Designing a minibinder against methionine–tRNA ligase

The target is methionine–tRNA ligase from candidate-phylum bacteria, possibly a single domain of the protein.

Target sequence: MEFKPEITLKDFEKLDIRVATVLEASVVEGSDKLIRLVFDLGNGVKRQILTGMAKWYSPLDCIGKQTLILANLAPRKMMGLFSEGMLLSVGSDNNSKPILILLEDKVENGEEVH

Starting binder sequence: GLSFSEELARRQFERVANDPNFVFERETIEYFVGDVKRQNKLSEEEYAEFRAVFFELYEEYLAAQ

The predicted pose of the binder on its target:
Amino acid sequence: MEFKPEITLKDFEKLDIRVATVLEASVVEGSDKLIRLVFDLGNGVKRQILTGMAKWYSPLDCIGKQTLILANLAPRKMMGLFSEGMLLSVGSDNNSKPILILLEDKVENGEEVH
Amino acid sequence: GLSFSEELARRQFERVANDPNFVFERETIEYFVGDVKRQNKLSEEEYAEFRAVFFELYEEYLAAQ
């Protein structure tokens, strides 16, 4: 096991990791790998994120789940749609089921991870 | 017996009520039931029956908390 290079607390503070709830989920037309998710970050803020979970999850499996997103990742264009952040998950690679990071207790959407 | 819409509503309600990670709030429920309509291609009549049963179960659930 090889750890990534050491960072400072100031480096960690650059990451905007937030609690968010999946409100919408749909398959992405033309892709057998992507699910389109729309997250509620609270205060009327929503984010669309595309994630490679379609092999293991249906849209209904995703809706209502509260999880963690990286909110300040630069947007990426994927299959003609923009992904505005990144869903955090645990998985080894594209051949393993990504495991969602779920909260022990429900919290308000938009809460920051410290 | 039960209509298709009533059976579906009971099954889908049990799914979310037994999921400890589901955010059990009205807005989230509205998005969920909307997706059930879309995925099952429910007619407006089927959806109306589905909603009536689903939200009756939801109100019963809330009253029991």

Every structure and outcome here is computed, and none is measured in an assay.

Following Y31K, in its second helix, the binder is predicted to hold the target less tightly. An aromatic ring gives way to a flexible, positive chain. Neither this mutant nor the starting binder docks in a reliable position, so contacts cannot explain the loss. The starting binder remains the parent sequence, the best design so far.

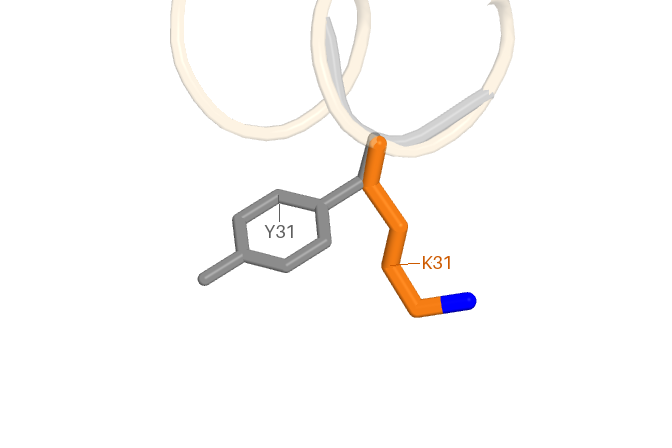
Y31K with the old binder overlaid on the new pose, the old side chain gray and the new one orange; target residues, blue in these close-ups, are too distant to appear. Here and below, any dashes link polar atoms that lie close in one sampled model; the text goes by what most predictions agree on, which may be fewer bonds.

T28D/F32W is a weaker binder by prediction. It adds a negative charge and a larger ring to helix 2, and the docking stays uncertain. Both swaps are dropped.

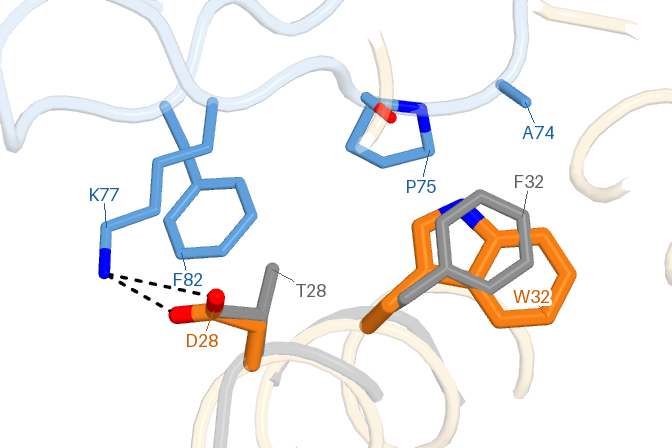
T28D/F32W with target A74, P75, K77 and F82, the old binder overlaid on the new pose.

In the F22Y/F24M mutant, the modelled interaction is weakened. Both swaps replace phenylalanines in the binder's loop before helix 2, one adding a hydroxyl and the other removing a ring. Without a dependable structure, we cannot say which matters.

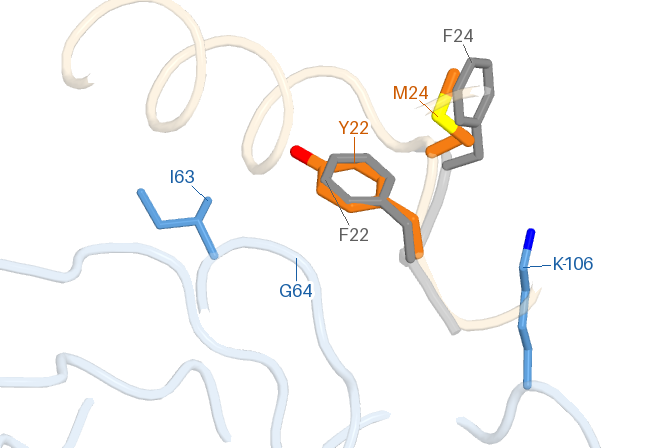
F22Y/F24M with target I63, G64 and K106.

Predicted binding under E27L/F32Y is about the same. Removing a charge from helix 2 and adding a hydroxyl leaves the binder's placement unresolved, and the parent sequence stands.

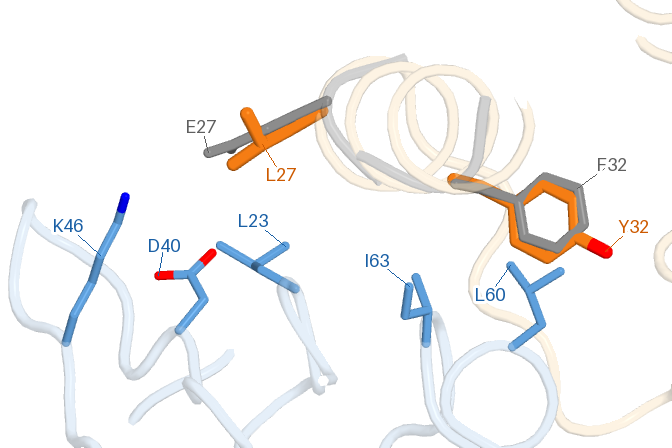
E27L/F32Y with target L23, D40, K46, L60 and I63.

F22T/D35I is a computed loss for binding. The binder's loop gives up an aromatic ring while helix 2 trades an acid for a branched hydrocarbon. Again there are no trustworthy contacts to interpret.

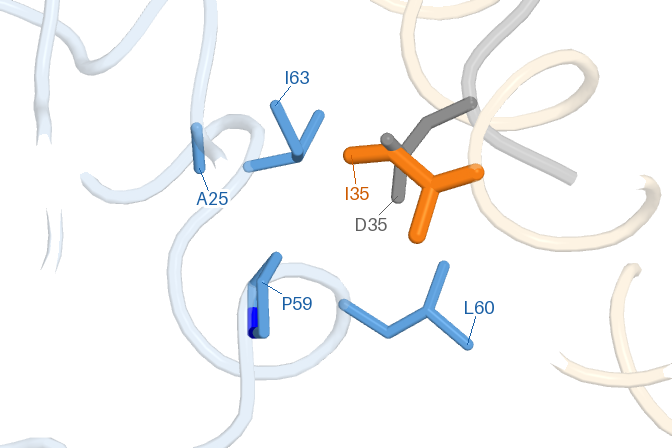
D35I with target A25, P59, L60 and I63.

N21Q/F32W disfavors binding in the model. It lengthens an amide in the loop and enlarges a ring in helix 2, with no settled binding mode. Both mutants containing W32 have lost ground, though each carries a second swap.

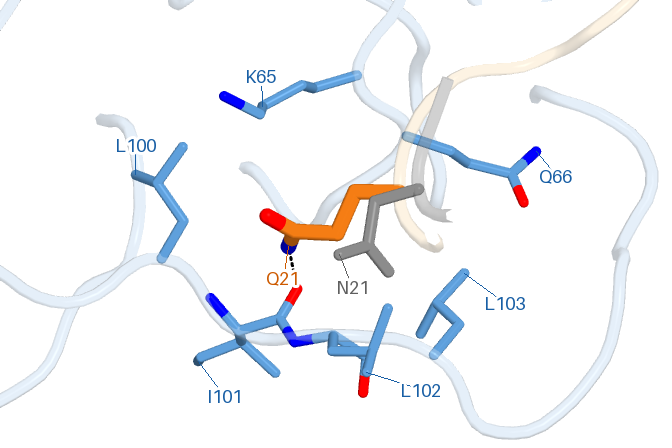
N21Q with target K65, Q66 and L100 through L103.

Following T28V, the binder is expected to bind more tightly, and it now docks in a well-defined position. Valine has nearly the shape of threonine, with a methyl in place of the hydroxyl. From helix 2, V28 just grazes target T21, L23 and G64. So light a contact hardly explains the gain, but plausibly this largely nonpolar spot accepts a methyl more readily than a polar group that must shed water. This mutant becomes the parent sequence.

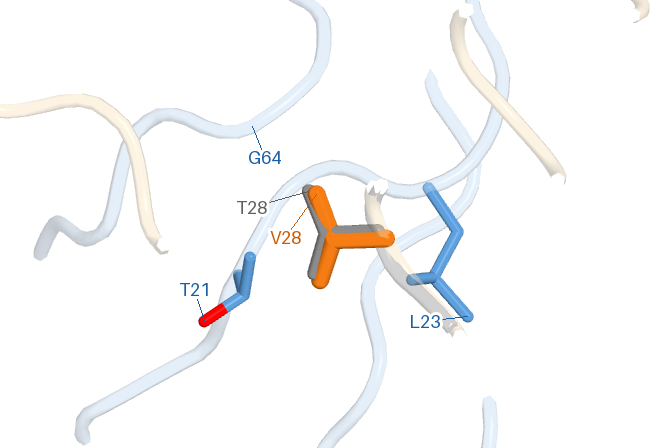
T28V with target T21, L23 and G64.

F32Y/Q39E is a stronger predicted binder, and both helix 2 swaps are kept. Binder Y32 rests on target L60 and I63, just as the phenylalanine does. Binder Q39 touches target L60, whereas E39 also reaches P59. In the loop, binder V23 loses contact with target K106. The wider coverage by E39 may help, but this pair does not separate the two swaps.

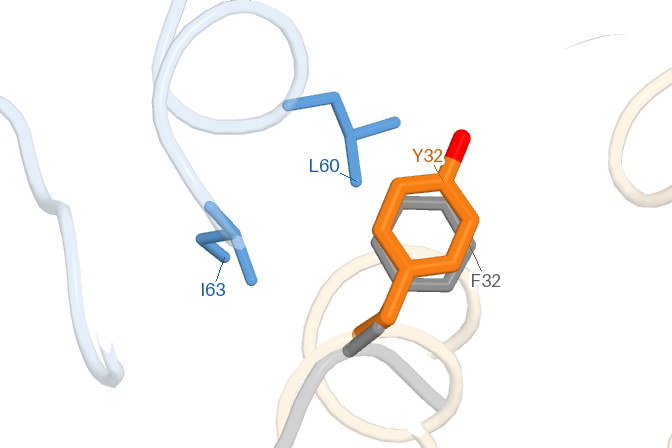
F32Y with target L60 and I63.

In the D19N/E25Y mutant, the computed interaction is weakened. The parent sequence uses these loop acids for salt bridges, D19 to target K65 and E25 to target K106. Binder N19 keeps no steady contact. Binder Y25 lies against target T21 and hydrogen bonds to D40 and N109, while binder V23 regains target K106. These new contacts apparently do not repay the lost charge pairs.

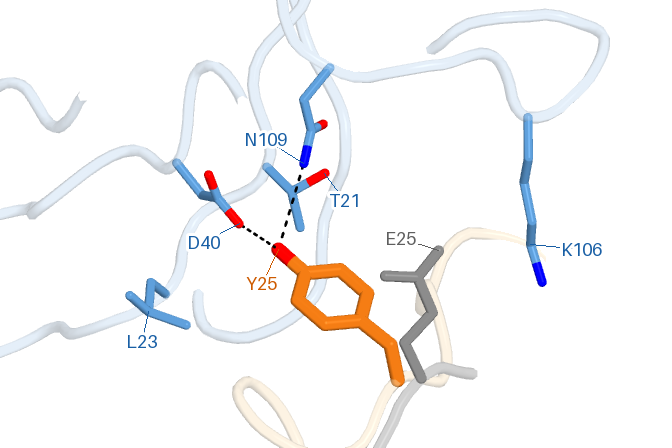
E25Y with target T21, L23, D40, K106 and N109.

Predicted binding under E39K is impaired. Binder E39 covers target P59 and L60, but lysine retains only L60, as glutamine did earlier. The lost proline contact is a possible cause. The charge reversal may also count, although no salt bridge is broken. E39 stays.

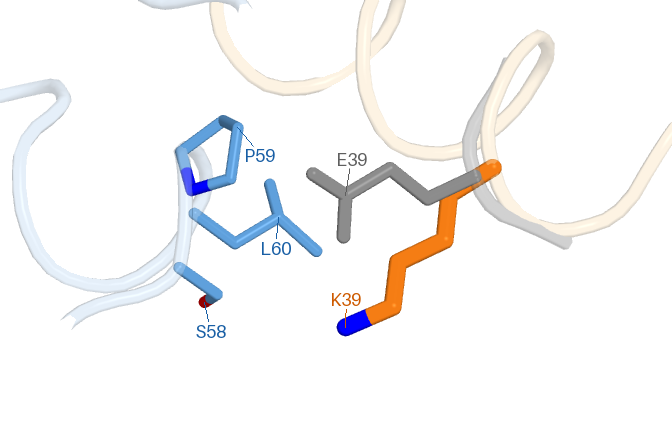
E39K with target S58, P59 and L60.

R15K/Y31H is roughly binding-neutral in the model. In helix 1, binder R15 leans on target L60 and forms a salt bridge with D61, whereas the shorter lysine only brushes D61. Binder H31 preserves the tyrosine's contacts with target L23 and E24. Either both swaps are tolerated or their effects cancel, and neither is adopted here.

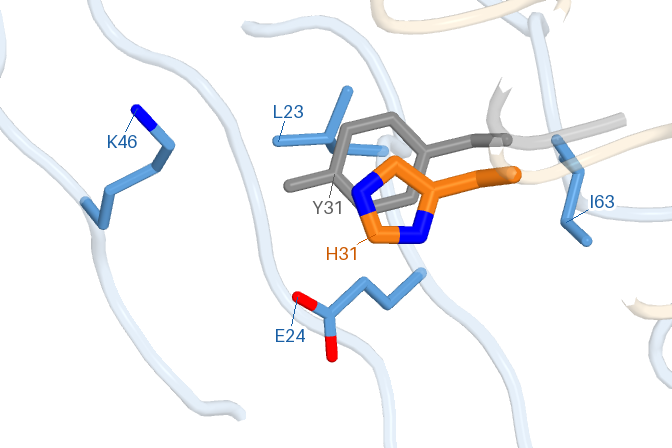
Y31H with target L23, E24, K46 and I63.

E25R/V36E strongly disfavors predicted binding, and the binder no longer docks reliably. In the parent sequence, binder E25 pairs with target K106 and binder V36 sits against target L60. Arginine would put a positive charge beside the lysine, and glutamate a negative charge against the leucine. Either could contribute to the large loss.

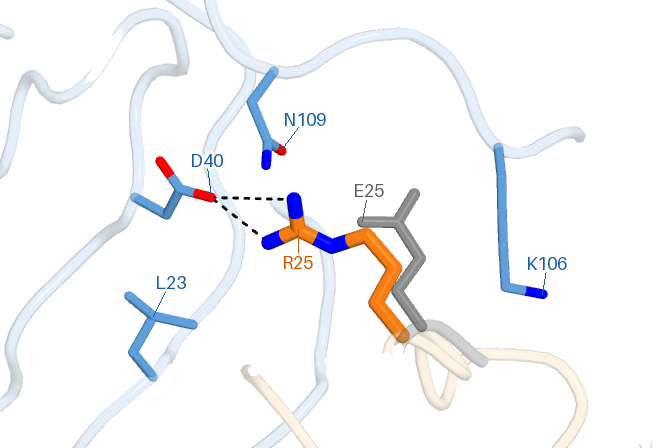
E25R with target L23, D40, K106 and N109.

Following R15Q/E27V, the binder is expected to bind less tightly, and its placement again becomes uncertain. Binder E27 lies near target D40, so valine should relieve a repulsion between like charges. Glutamine, however, cannot replace the salt bridge from binder R15 to target D61. That sacrifice may outweigh any relief, though neither swap is tested alone.

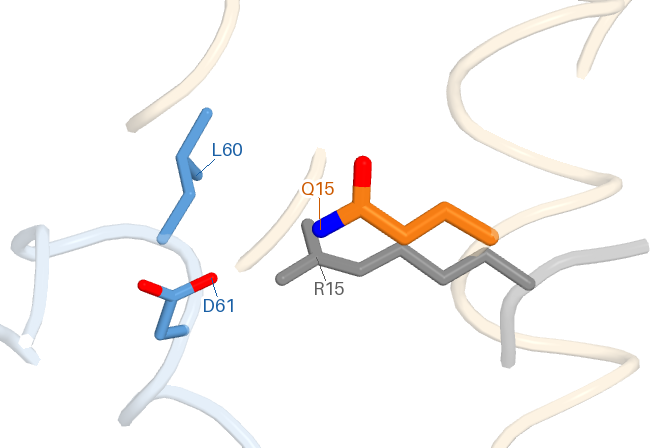
R15Q with target L60 and D61.

Y31H/D35V is a stronger binder by prediction and becomes the parent sequence. Binder H31 again keeps target L23 and E24. At binder position 35, aspartate presses a charge against target L60 and I63, while valine offers them a nonpolar surface and adds P59. Binder R38 also comes to rest on target S26. Removing the charge from this hydrophobic patch is an attractive explanation, but the histidine may share the credit.

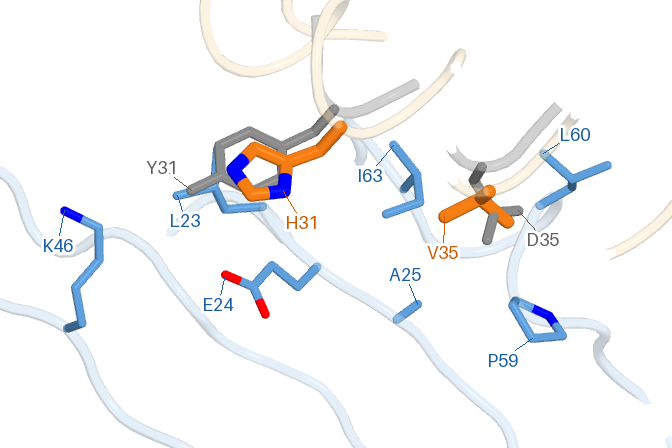
Y31H/D35V with target L23, E24, A25, K46, P59, L60 and I63.

In the N21I mutant, the modelled interaction is greatly weakened. Binder N21, in the loop, contacts target L102, and isoleucine keeps that contact while adding K65. The contacts therefore do not explain the drop. Asparagine can support backbone turns that a β-branched residue disfavors, so the loop's shape may be what suffers. N21 is retained.

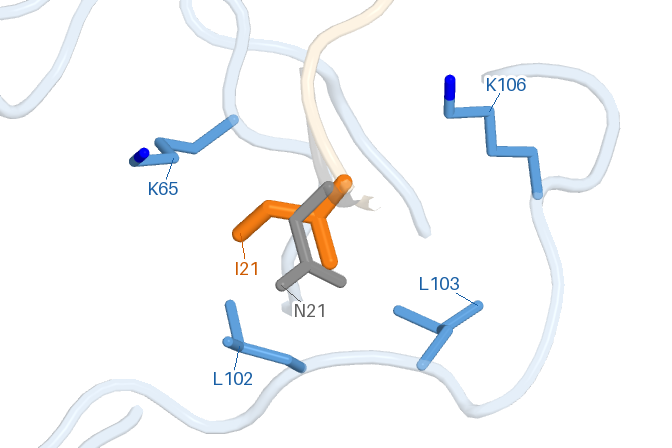
N21I with target K65, L102, L103 and K106.

Computed binding under R15F/Y32I is impaired. In the parent sequence, binder R15 lies along target L60, hydrogen bonds to its backbone and pairs with D61. Phenylalanine merely skims both residues. Binder I32 holds target I63 but loses the tyrosine's contact with L60, and binder V35 slips off target P59. A new salt bridge from binder E27 to target K46 seems insufficient to offset the thinner coverage around L60.

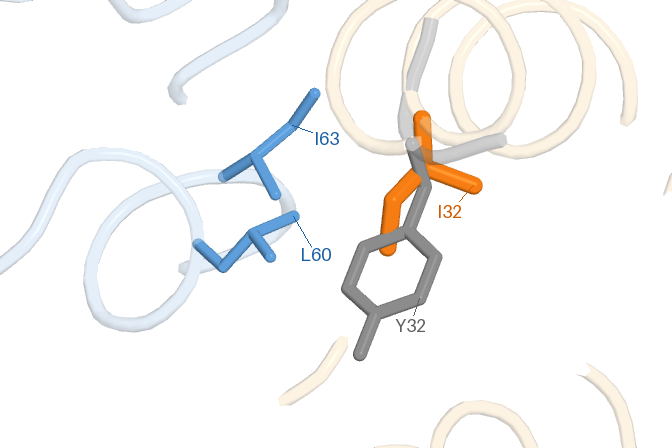
Y32I with target L60 and I63.

V35A is a predicted gain for binding and is carried forward. Binder V35 contacts target P59, L60 and I63, while alanine only lightly meets the last two. Having less contact does not itself explain the improvement. Alanine favors a helix more than valine does, and its small size may let helix 2 settle more comfortably against the target.

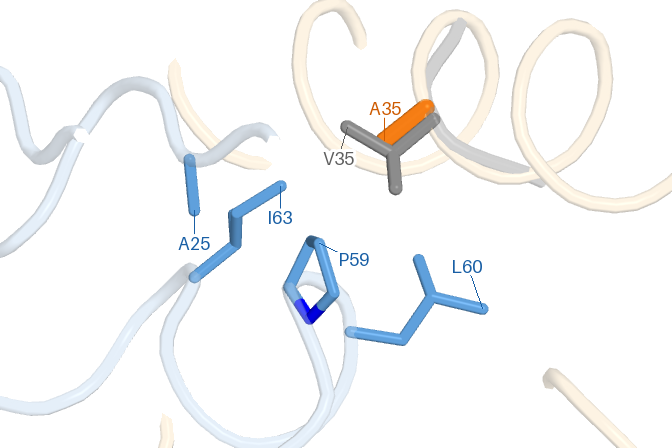
V35A with target A25, P59, L60 and I63.

Y32F has little influence on predicted binding. Either ring at binder position 32 rests on target L60 and I63, suggesting that the hydroxyl contributes little. The parent sequence keeps its tyrosine.

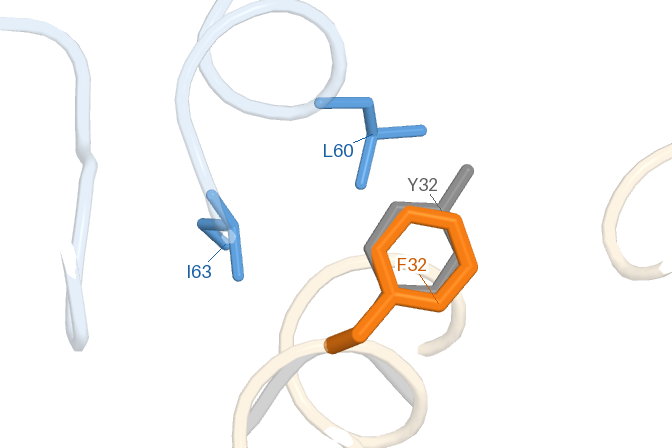
Y32F with target L60 and I63.

Following Y32F/V36Q, the binder is expected to bind more tightly, and both swaps are kept. Binder F32 still covers target L60 and I63, and Q36, like valine, contacts target L60. Elsewhere, binder V23 gains target Q66, and binder H31 forms a hydrogen bond to the backbone of target L23. Since Y32F alone is neutral on the same parent sequence, the gain points to V36Q, at least alongside F32. Glutamine suits a helix and can lay its methylenes against leucine without the charge of the earlier glutamate, perhaps allowing a better seating.

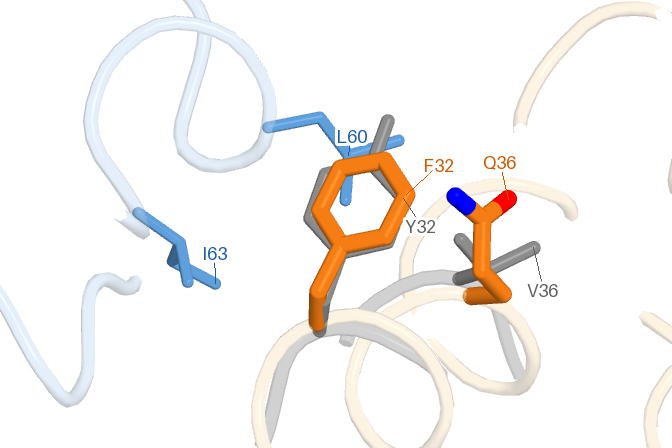
Y32F/V36Q with target L60 and I63.

This mutant is the best design overall, with a confidently modelled interface and predicted binding far above that of the starting binder. Its net changes are T28V/Y31H/D35A/V36Q/Q39E, with position 32 back at phenylalanine.

Final binder sequence: GLSFSEELARRQFERVANDPNFVFEREVIEHFVGAQKRENKLSEEEYAEFRAVFFELYEEYLAAQ

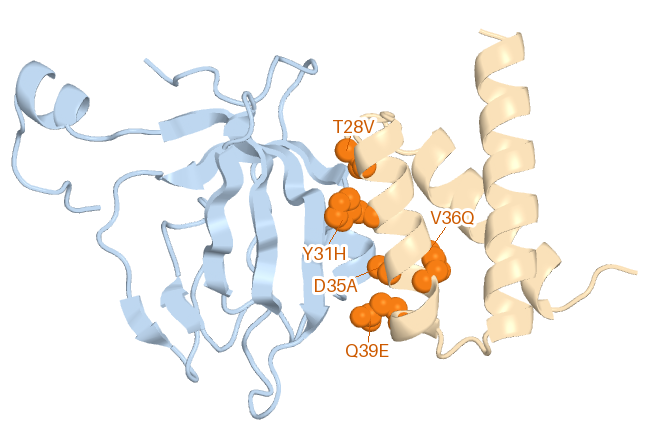
The whole final complex, with the target pale blue, the binder pale orange and the side chains that differ from the start as orange spheres.

The predictions favor a binder whose second helix covers the hydrophobic patch at target P59, L60 and I63. On the binder, that means phenylalanine or tyrosine at 32, a small alanine at 35, a neutral glutamine at 36 and glutamate at 39. Along the neighboring target strand, they favor nonpolar valine at binder position 28 and accept a ring at 31. In the final model, binder H31 and R38 hydrogen bond to the backbone of target L23 and A25, respectively.

Around this patch, the predictions favor keeping complementary charges: binder R15 with target D61, and binder D19 with target K65. Binder E25 also looks worth keeping, although its salt bridge to target K106 is absent from the final model. All three inferences rest on paired swaps. In the binder's loop, N21 rests on target L102, F22 on I63 and G64, and V23 on T21 and Q66, with backbone hydrogen bonds to target K106 and G64 completing the fit.

The clearest binder swaps to avoid, by prediction, are isoleucine at 21 and lysine at 39. Mutants that combine R25 with E36, or put glutamine or phenylalanine at 15, also fare worse. Binder E27 remains near the like charge of target D40, but neither pair that removes it brings a gain. Above all, the predictions favor fit over added contact, as N21I and V35A show from opposite directions.